# Residue replacements in a minibinder against an OmpA family protein

The surface covered by the binder, on an OmpA family protein, consisted of several loops and one face of a neighbouring helix. The binder was a helical miniprotein of 63 residues. All structures and binding outcomes were computed rather than measured.

Target sequence: MMTRILDRRTALAVLAGGAATLSALPQALAQSTPTAAELLERLGADPSMVIAPDARVTVRELTRRRDLRRIAPSVDIQSINFAFGSARIPQNETWKIDEIASAMRQLLRRRGRELFLIEGHTDAVGSNDANLRLSRARARSVAAELARSGVRRDAMETIGYGEEDLLVPTQRADWRNRRVTLRRVTDLVIGY

Starting binder sequence: FDLTLEEQIEIFLKYYQQAFGVNFSKGEKKKFVRVFKKLHKTPEFKDMSDDQVLEELGKMMKQ

Predicted complex (target, then binder):
Amino acid sequence: MMTRILDRRTALAVLAGGAATLSALPQALAQSTPTAAELLERLGADPSMVIAPDARVTVRELTRRRDLRRIAPSVDIQSINFAFGSARIPQNETWKIDEIASAMRQLLRRRGRELFLIEGHTDAVGSNDANLRLSRARARSVAAELARSGVRRDAMETIGYGEEDLLVPTQRADWRNRRVTLRRVTDLVIGY
Amino acid sequence: FDLTLEEQIEIFLKYYQQAFGVNFSKGEKKKFVRVFKKLHKTPEFKDMSDDQVLEELGKMMKQ
């Protein structure tokens, strides 16, 4: 059976050391990055609804249409540990991107034209402007690393939402909100 | 791309308060800022994740 994955809150609760209990940072017990096989299955799934060709939108319009984005197959990835306050992906994290790239390459080989949206998200801590800028830059960093790992640039678009598309509706720091979402939007966008 | 130092401090003060269950007074916030800036100047800082920075700040705030 699969290895148990500890979340950051569980790791924090387990730490010992007396007065150090509050100084105990969440262990960087990363949730596992989905395997290439899991990503292929999830991103390759059909949209939950079929929309008419004349209901398709541009990528720009899609950023405002959460109702449409929800139709597309997607994966939330919380396991990429960016450098603090930065869009830089440390070298020891790039293997996680390689797993994602493997799945995307397979989809592109099988299906010809695909479009993936790489969406950056933050939690609600900090200013909206800071979080928009950070999320945009992080999405770009992920896309750049995917490209270095063999995913065609013309198959990817990047967006940063900052704190404006929370997975968990809280104003507190929450690791579930700090994520990159991969979305296959081929069936929603004009020209695909 | 890096956030500005002030943006980093604002965000991480709140991360710290939440992680450690504290609500800093004005004086404690000044100490936090001093300690954060000290850590920020170290060569290791650039490679630290959020969790690693929290861990180091926790140690330094107890000094």
């Amino acid at each position: 059976m699969m290895t148990r994955i500890l979340d950051r809150r569980t790791a924090l609760a387990v730490l010992a050391g007396g007065a150090a209990t509050l100084s105990a940072l969440p262990q960087a017990l990363a949730q596992s990055t989905p395997t290439a096989a899991e990503l292929l299955e999830r991103l390759g799934a059909d949209p939950s609804m079929v929309i008419a060709p004349d209901a398709r939108v541009t990528v720009r319009e899609l950023t405002r249409r959460r109702d449409l984005r929800r139709i597309a197959p997607s994966v939330d990835i919380q396991s990429i540990n960016f450098a603090f306050g930065s869009a830089r992906i440390p070298q020891n994290e790039t293997w996680k991107i390689d797993e994602i790239a493997s799945a995307m390459r397979q989809l592109l080989r099988r299906r010809g034209r695909e479009l993936f949206l790489i969406e950056g998200h933050t939690d609600a801590v900090g200013s909206n402007d800071a979080n928009l800028r950070l999320s945009r830059a992080r999405a770009r960093s992920v896309a750049a690393e995917l490209a270095r790992s063999g995913v065609r640039r013309d198959a990817m678009e990047t967006i940063g939402y900052g704190e404006e598309d929370l997975l968990v509706p809280t104003q507190r720091a929450d690791w579930r909100n700090r994520r990159v979402t991969l979305r296959r939007v081929t069936d929603l966008v004009i020209g695909y | 791309f890096d956030l500005t130092l002030e943006e980093q401090i604002e965000i991480f003060l709140k991360y710290y308060q939440q992680a450690f269950g504290v609500n800093f007074s004005k004086g404690e916030k000044k100490k936090f800022v001093r300690v954060f800036k000290k850590l920020h100047k170290t060569p290791e800082f650039k490679d630290m994740s959020d969790d690693q920075v929290l861990e180091e700040l926790g140690k330094m705030m107890k000094q």

Each step was made on the best design so far and compared with it. Replaced residues always belong to the binder.

Step 1. Lys14Val + Ser49Asp changed a helix 1 lysine lying against target Val125 and a loop serine that grazed target Asn81, Phe82 and Phe84. The variant ranked higher and was carried forward. Val14 kept the Val125 contact, and Asp49 settled against Asn81. Binder Tyr15 reached target Arg178, while target Phe84 gained binder Ile11 but lost Phe45, Asp50 and Val53. Closer packing may have helped, but neither replacement could be credited alone.

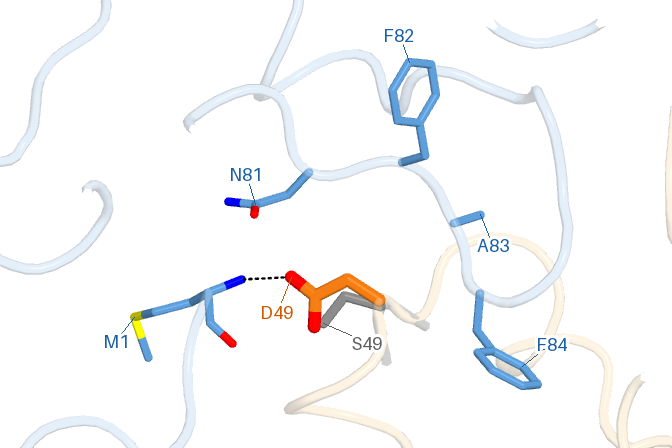
Ser49Asp, with the old side chain in gray, the new one in orange, and target residues including Asn81 and Phe84 in blue. Only one of the repeated predictions is pictured each time, with dashes for its possible hydrogen bonds; only those that persist from model to model count as bonds in the text.

Step 2. Phe1Pro replaced the N-terminal residue, which rested on target Arg133, Leu134 and Ala137 and hydrogen-bonded through its backbone to target Ser86 and Ala87. The modelled interaction became far weaker. Pro1 only brushed Arg133 and Ala137, although binder Asp2 picked up a hydrogen bond to Ala87. Proline probably could reproduce neither the aromatic packing nor the backbone geometry.

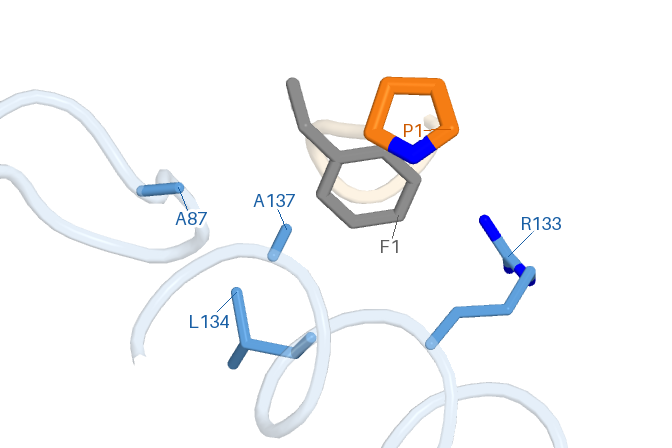
Phe1Pro beside target Ala87, Arg133, Leu134 and Ala137.

Step 3. Ile11Leu altered a helix 1 residue in contact with target Phe84, Val125 and Gly126. It ranked lower and was dropped. Leu11 retained only Val125, while binder Val53 regained Phe84. Since the two side chains are isomers, shape rather than hydrophobicity probably let isoleucine bridge the two target loops.

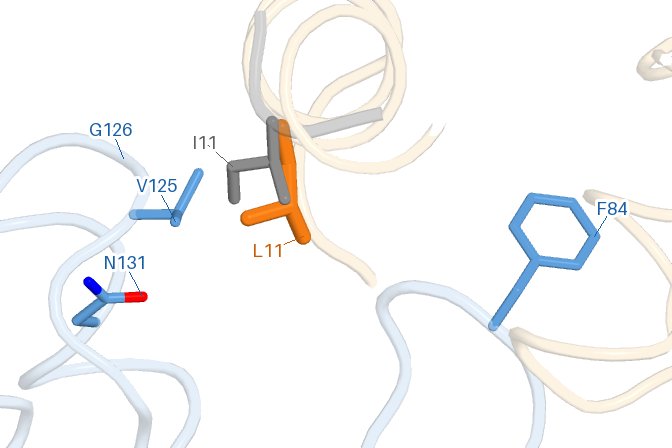
Ile11Leu with target Phe84, Val125, Gly126 and Asn131.

Step 4. Phe1Ile + Gln8Met exchanged the ring lying on the target helix and a helix 1 glutamine touching target Phe84. The pair underperformed badly in silico. In a shifted pose, Met8 still met Phe84, but Ile1 skimmed the helix and lost its backbone hydrogen bonds. The contacts pointed toward position 1, although Gln8Met was not tested alone.

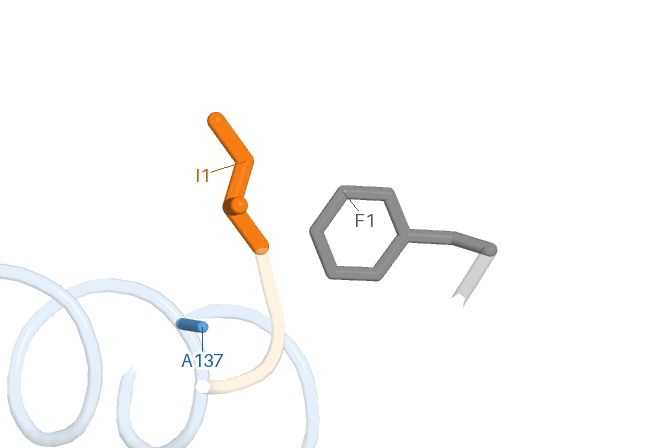
Phe1Ile near target Ala137, with the earlier binder superimposed on the new pose.

Step 5. Asp2Glu lengthened an acidic residue in the N-terminal loop that hydrogen-bonded to target Ser86. The modelled interaction grew stronger, and Glu2 was kept. The pose shifted, with Glu2 lying against Ser86 instead of bonding to it. These contacts did not readily explain the gain.

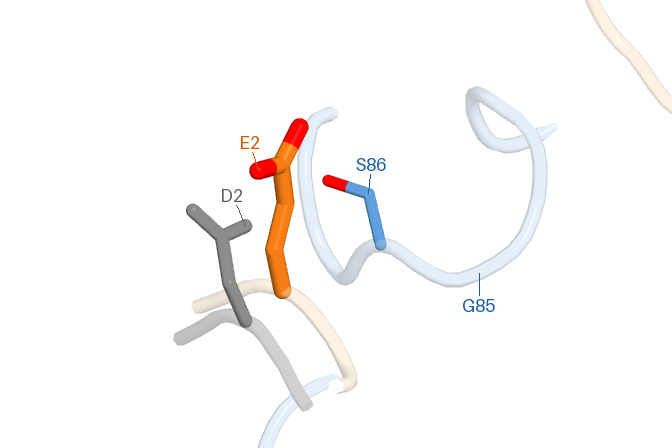
Asp2Glu beside target Gly85 and Ser86.

Step 6. Ile11Asn + Asp47Trp replaced the isoleucine spanning target Phe84, Val125 and Gly126, and a helix 3 aspartate salt-bridged to target Arg88. This design ranked far lower. The binder moved, Asn11 touched only Val125, and Trp47 leaned on target Arg88 and Pro90. The loss of nonpolar packing, of the charge pair, or of both could have been responsible.

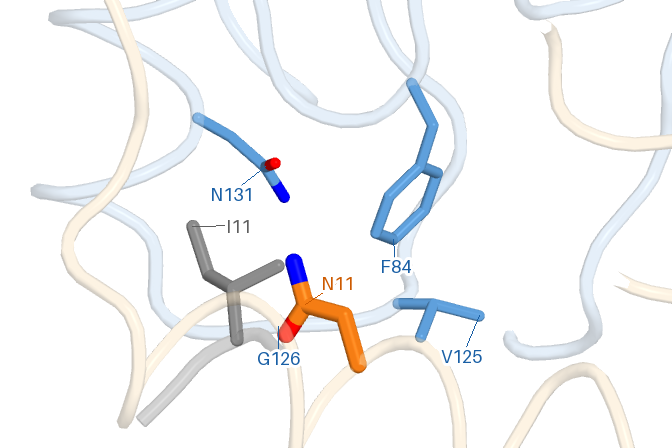
Ile11Asn with target Phe84, Val125, Gly126 and Asn131.

Step 7. Phe1Asp + Lys46Ser changed the ring on the target helix and a helix 3 lysine close to the similarly charged target Arg88. Together they were expected to hurt binding greatly. In a shifted pose, Asp1 traded the phenylalanine's contacts for a salt bridge with target Arg140, and the Ser46 backbone hydrogen-bonded to Arg88. The new polar contacts apparently could not offset the lost packing.

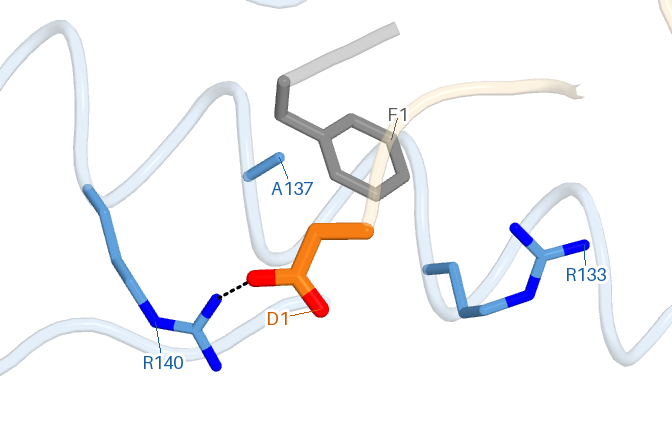
Phe1Asp with target Arg133, Ala137 and Arg140, the earlier binder overlaid on the new pose.

Step 8. Gln8Lys placed a positive charge where the neutral glutamine met target Phe84. It ranked far below the best design so far. Lys8 contacted target Phe84 and Gly85, but the binder adopted a different pose. The cost of partly burying a charge beside the ring was a plausible cause.

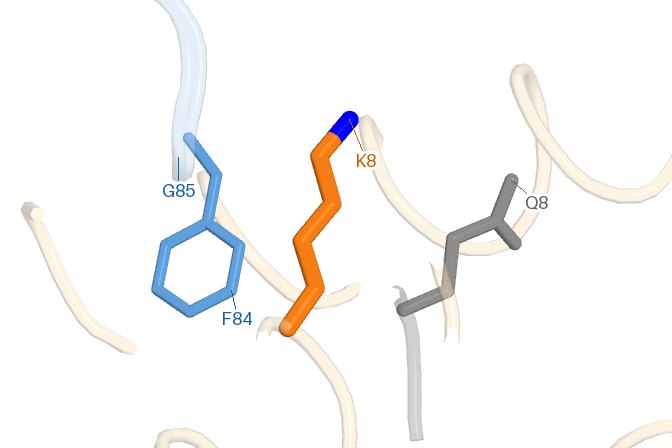
Gln8Lys with target Phe84 and Gly85, the earlier binder overlaid on the new pose.

Step 9. Phe1Leu + Glu7His altered two residues facing the target helix. Glu7, in helix 1, touched target Ala130, lay near the acidic Asp129 and formed a salt bridge with Arg133, on which Phe1 also rested. The modelled interaction was much weaker. No reliable placement of the binder emerged, so contacts could not apportion the loss.

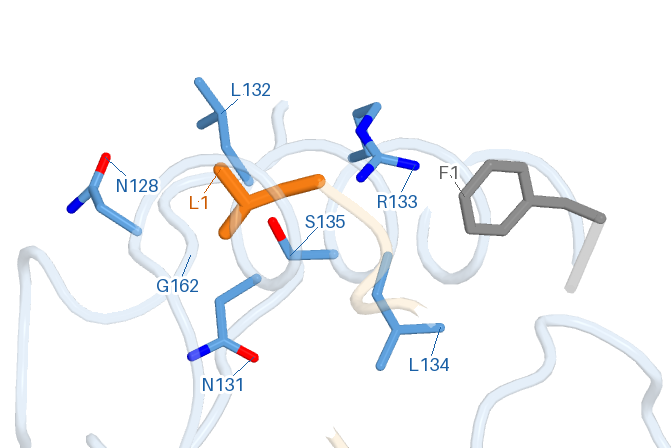
Phe1Leu near target Arg133 and Leu134, with the variant superimposed on the earlier pose.

Step 10. Phe1Leu alone put an aliphatic side chain in place of the ring on target Arg133, Leu134 and Ala137. It underperformed by a wide margin in silico. The pose shifted, leaving Leu1 in only glancing contact with the helix and without its backbone hydrogen bonds. Hydrophobicity alone seemed insufficient here.

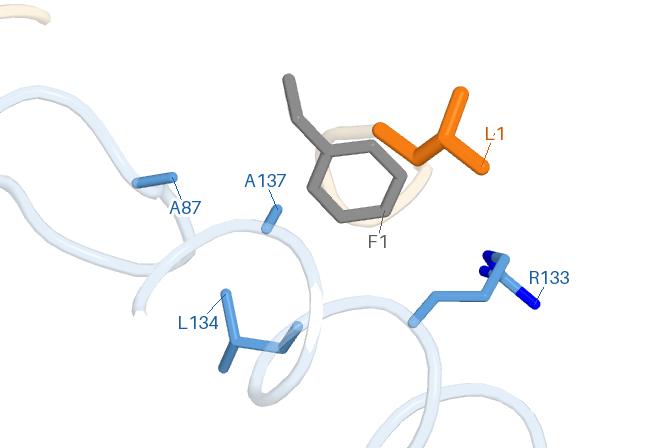
Phe1Leu beside target Ala87, Arg133, Leu134 and Ala137.

Step 11. Glu7Val removed the carboxylate that paired with target Arg133 and lay near target Asp129. The variant ranked far lower, and its position on the target was uncertain. The salt bridge probably mattered more than any relief of repulsion from Asp129, and valine is also a poorer helix former.

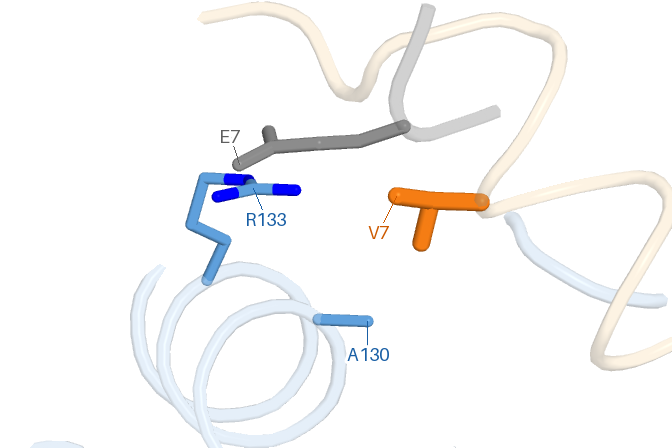
Glu7Val with target Ala130 and Arg133.

Step 12. Phe1Tyr added a hydroxyl to the ring resting on target Arg133, Leu134 and Ala137. The modelled interaction weakened sharply. In the shifted pose, Tyr1 left the helix and merely grazed target Phe84, Gly85 and Ser86, while binder Glu2 moved onto Leu134 and Ala137. The site may have lacked room or a bonding partner for the hydroxyl.

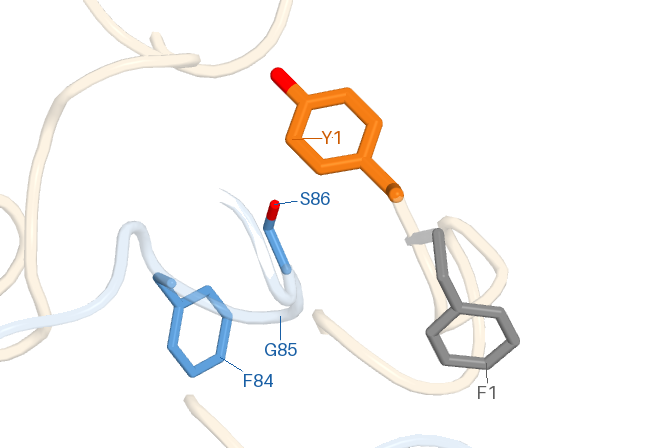
Phe1Tyr with target Phe84, Gly85 and Ser86, the earlier binder overlaid on the new pose.

Step 13. Phe1Ala reduced the side chain lying on the target helix to a methyl group. This was expected to hurt binding severely. Ala1 made no lasting contact, the pose shifted, and binder Ile11 lost target Phe84. Loss of the position 1 backbone hydrogen bonds suggested that the ring had also held the terminus in place.

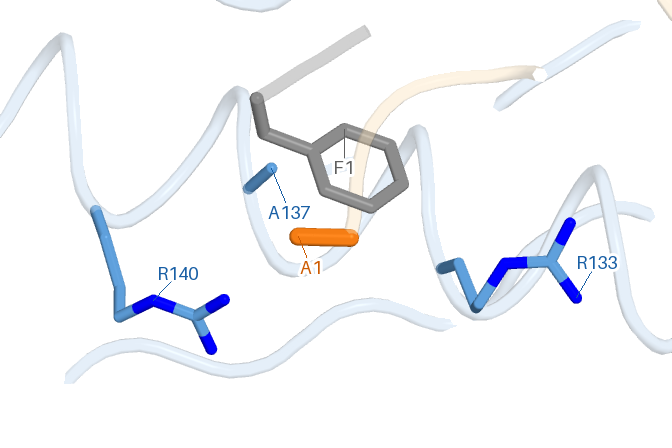
Phe1Ala with target Arg133, Ala137 and Arg140, the earlier binder overlaid on the new pose.

Step 14. Glu7Trp introduced a large aromatic residue where glutamate met target Ala130 and Arg133. The design ranked far lower, and the prediction did not settle on a pose. Like valine, tryptophan could not pair with the arginine's charge, which was the likeliest shared explanation.

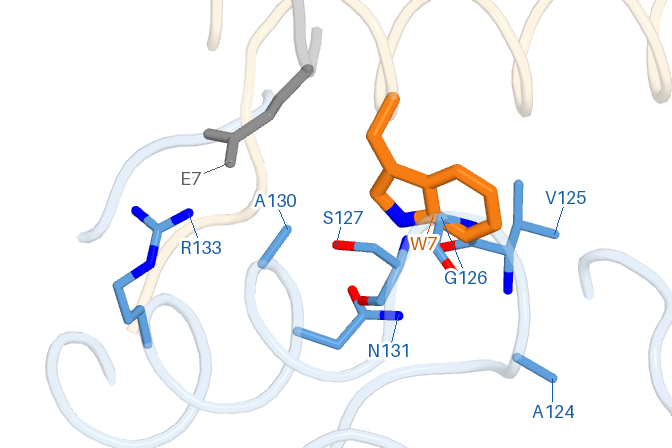
Glu7Trp near target Ala130 and Arg133, with the variant superimposed on the earlier pose.

Step 15. Phe12Met replaced a helix 1 ring that sat against target Phe84. The variant outperformed the best design so far in silico and took its place. Met12 kept that contact, binder Val53 returned to Phe84, and binder Asp47 reached target Pro90, although binder Asp51 approached the like-charged target Asp7. Flexible methionine may have let the helices close more snugly around Phe84.

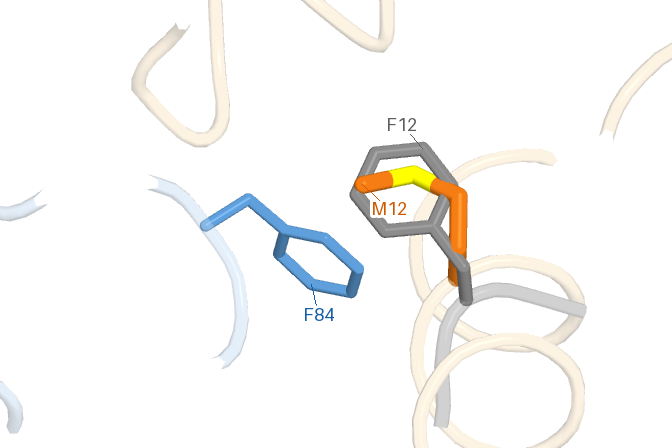
Phe12Met beside target Phe84.

Step 16. Ala19Tyr + Glu55Ser changed residues in helices 1 and 4, neither of which touched the target consistently. The ranking was essentially unchanged, and the pair was not kept. Tyr19 brushed target Ile5 and Asp7, and Ser55 made no steady contact, suggesting that both positions were peripheral.

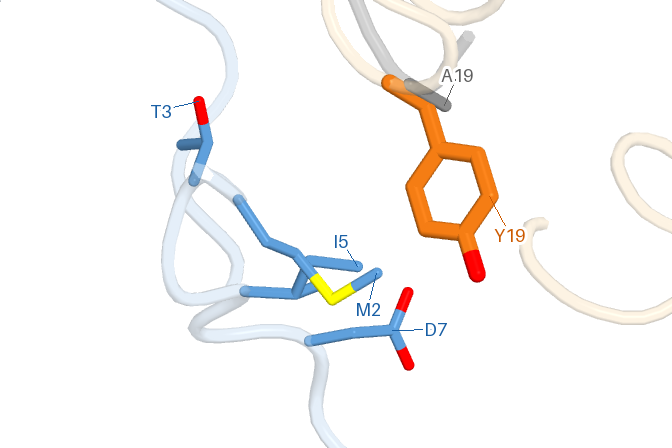
Ala19Tyr with target Met2, Thr3, Ile5 and Asp7.

Step 17. Phe1Leu + Lys46Leu replaced the ring on the target helix and a lysine that now lightly touched target Ala83 and Arg88. The combination ranked far lower and gave no dependable pose. Phe1Leu had caused a large drop by itself in step 10 and could account for this one, leaving the effect of Lys46Leu unresolved.

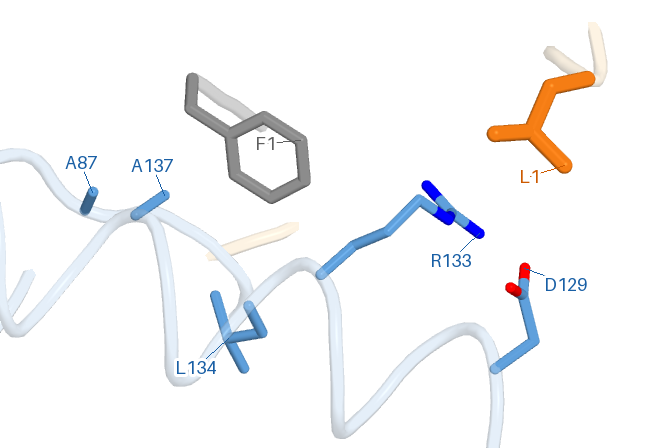
Phe1Leu near target Ala87, Arg133, Leu134 and Ala137, with the variant superimposed on the earlier pose.

Step 18. Asp49Thr neutralized the loop residue lying against target Asn81. The modelled interaction stayed about the same, so Asp49 was retained. Thr49 only skimmed target Asn81 through Phe84, binder Asp47 lost target Pro90, and binder Asp51 no longer lay close to target Asp7. These small changes may have cancelled out.

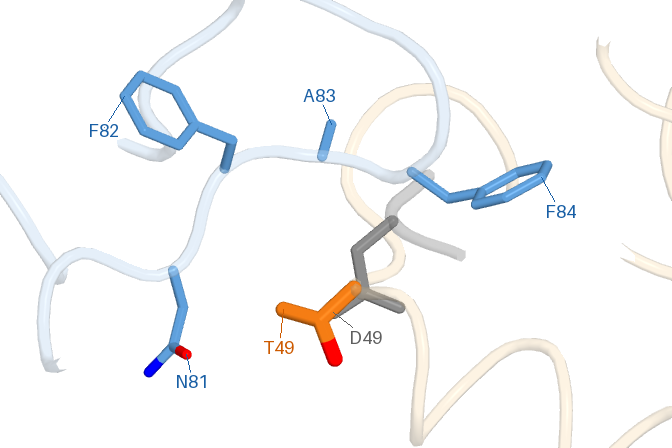
Asp49Thr with target Asn81, Phe82, Ala83 and Phe84.

The best design overall came from step 15 and carried Asp2Glu + Phe12Met + Lys14Val + Ser49Asp. It ranked far higher than the starting design, and its interface was predicted with confidence.

Final binder sequence: FELTLEEQIEIMLVYYQQAFGVNFSKGEKKKFVRVFKKLHKTPEFKDMDDDQVLEELGKMMKQ

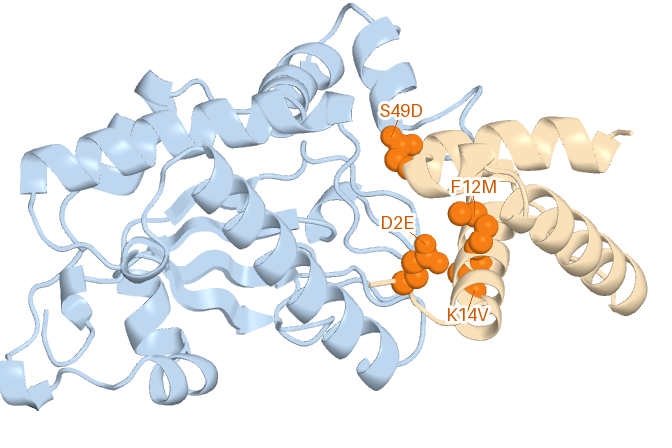
The final complex, with the target in pale blue, the binder in pale orange, and side chains that differ from the start as orange spheres.

On the target helix, the predictions favored phenylalanine at binder position 1, covering Arg133, Leu134 and Ala137, and glutamate at position 7, paired with Arg133. Proline, alanine, leucine and even tyrosine at position 1 each ranked far lower, as did valine and tryptophan at position 7.

Around target Phe84, the predictions favored uncharged binder side chains of suitable shape: glutamine over lysine at position 8, isoleucine over leucine at 11, and methionine over phenylalanine at 12. Binder Tyr15, Phe36 and Val53 completed this enclosure. Binder Leu3, Tyr15, Gln18 and Met48 hydrogen-bonded to target Gly85, Asp123, Ala173 and Phe84, respectively, and binder Asp47, Asp50 and Asp51 paired with target Arg88, Arg178 and Arg9. None of these supporting residues was varied alone.

Binder positions 2, 14, 19, 49 and 55 accepted the changes tried. Overall, the predictions favored keeping the terminal phenyl ring, a close nonpolar fit around target Phe84 and Val125, and acidic partners for the target's arginines, while avoiding a positive charge at position 8.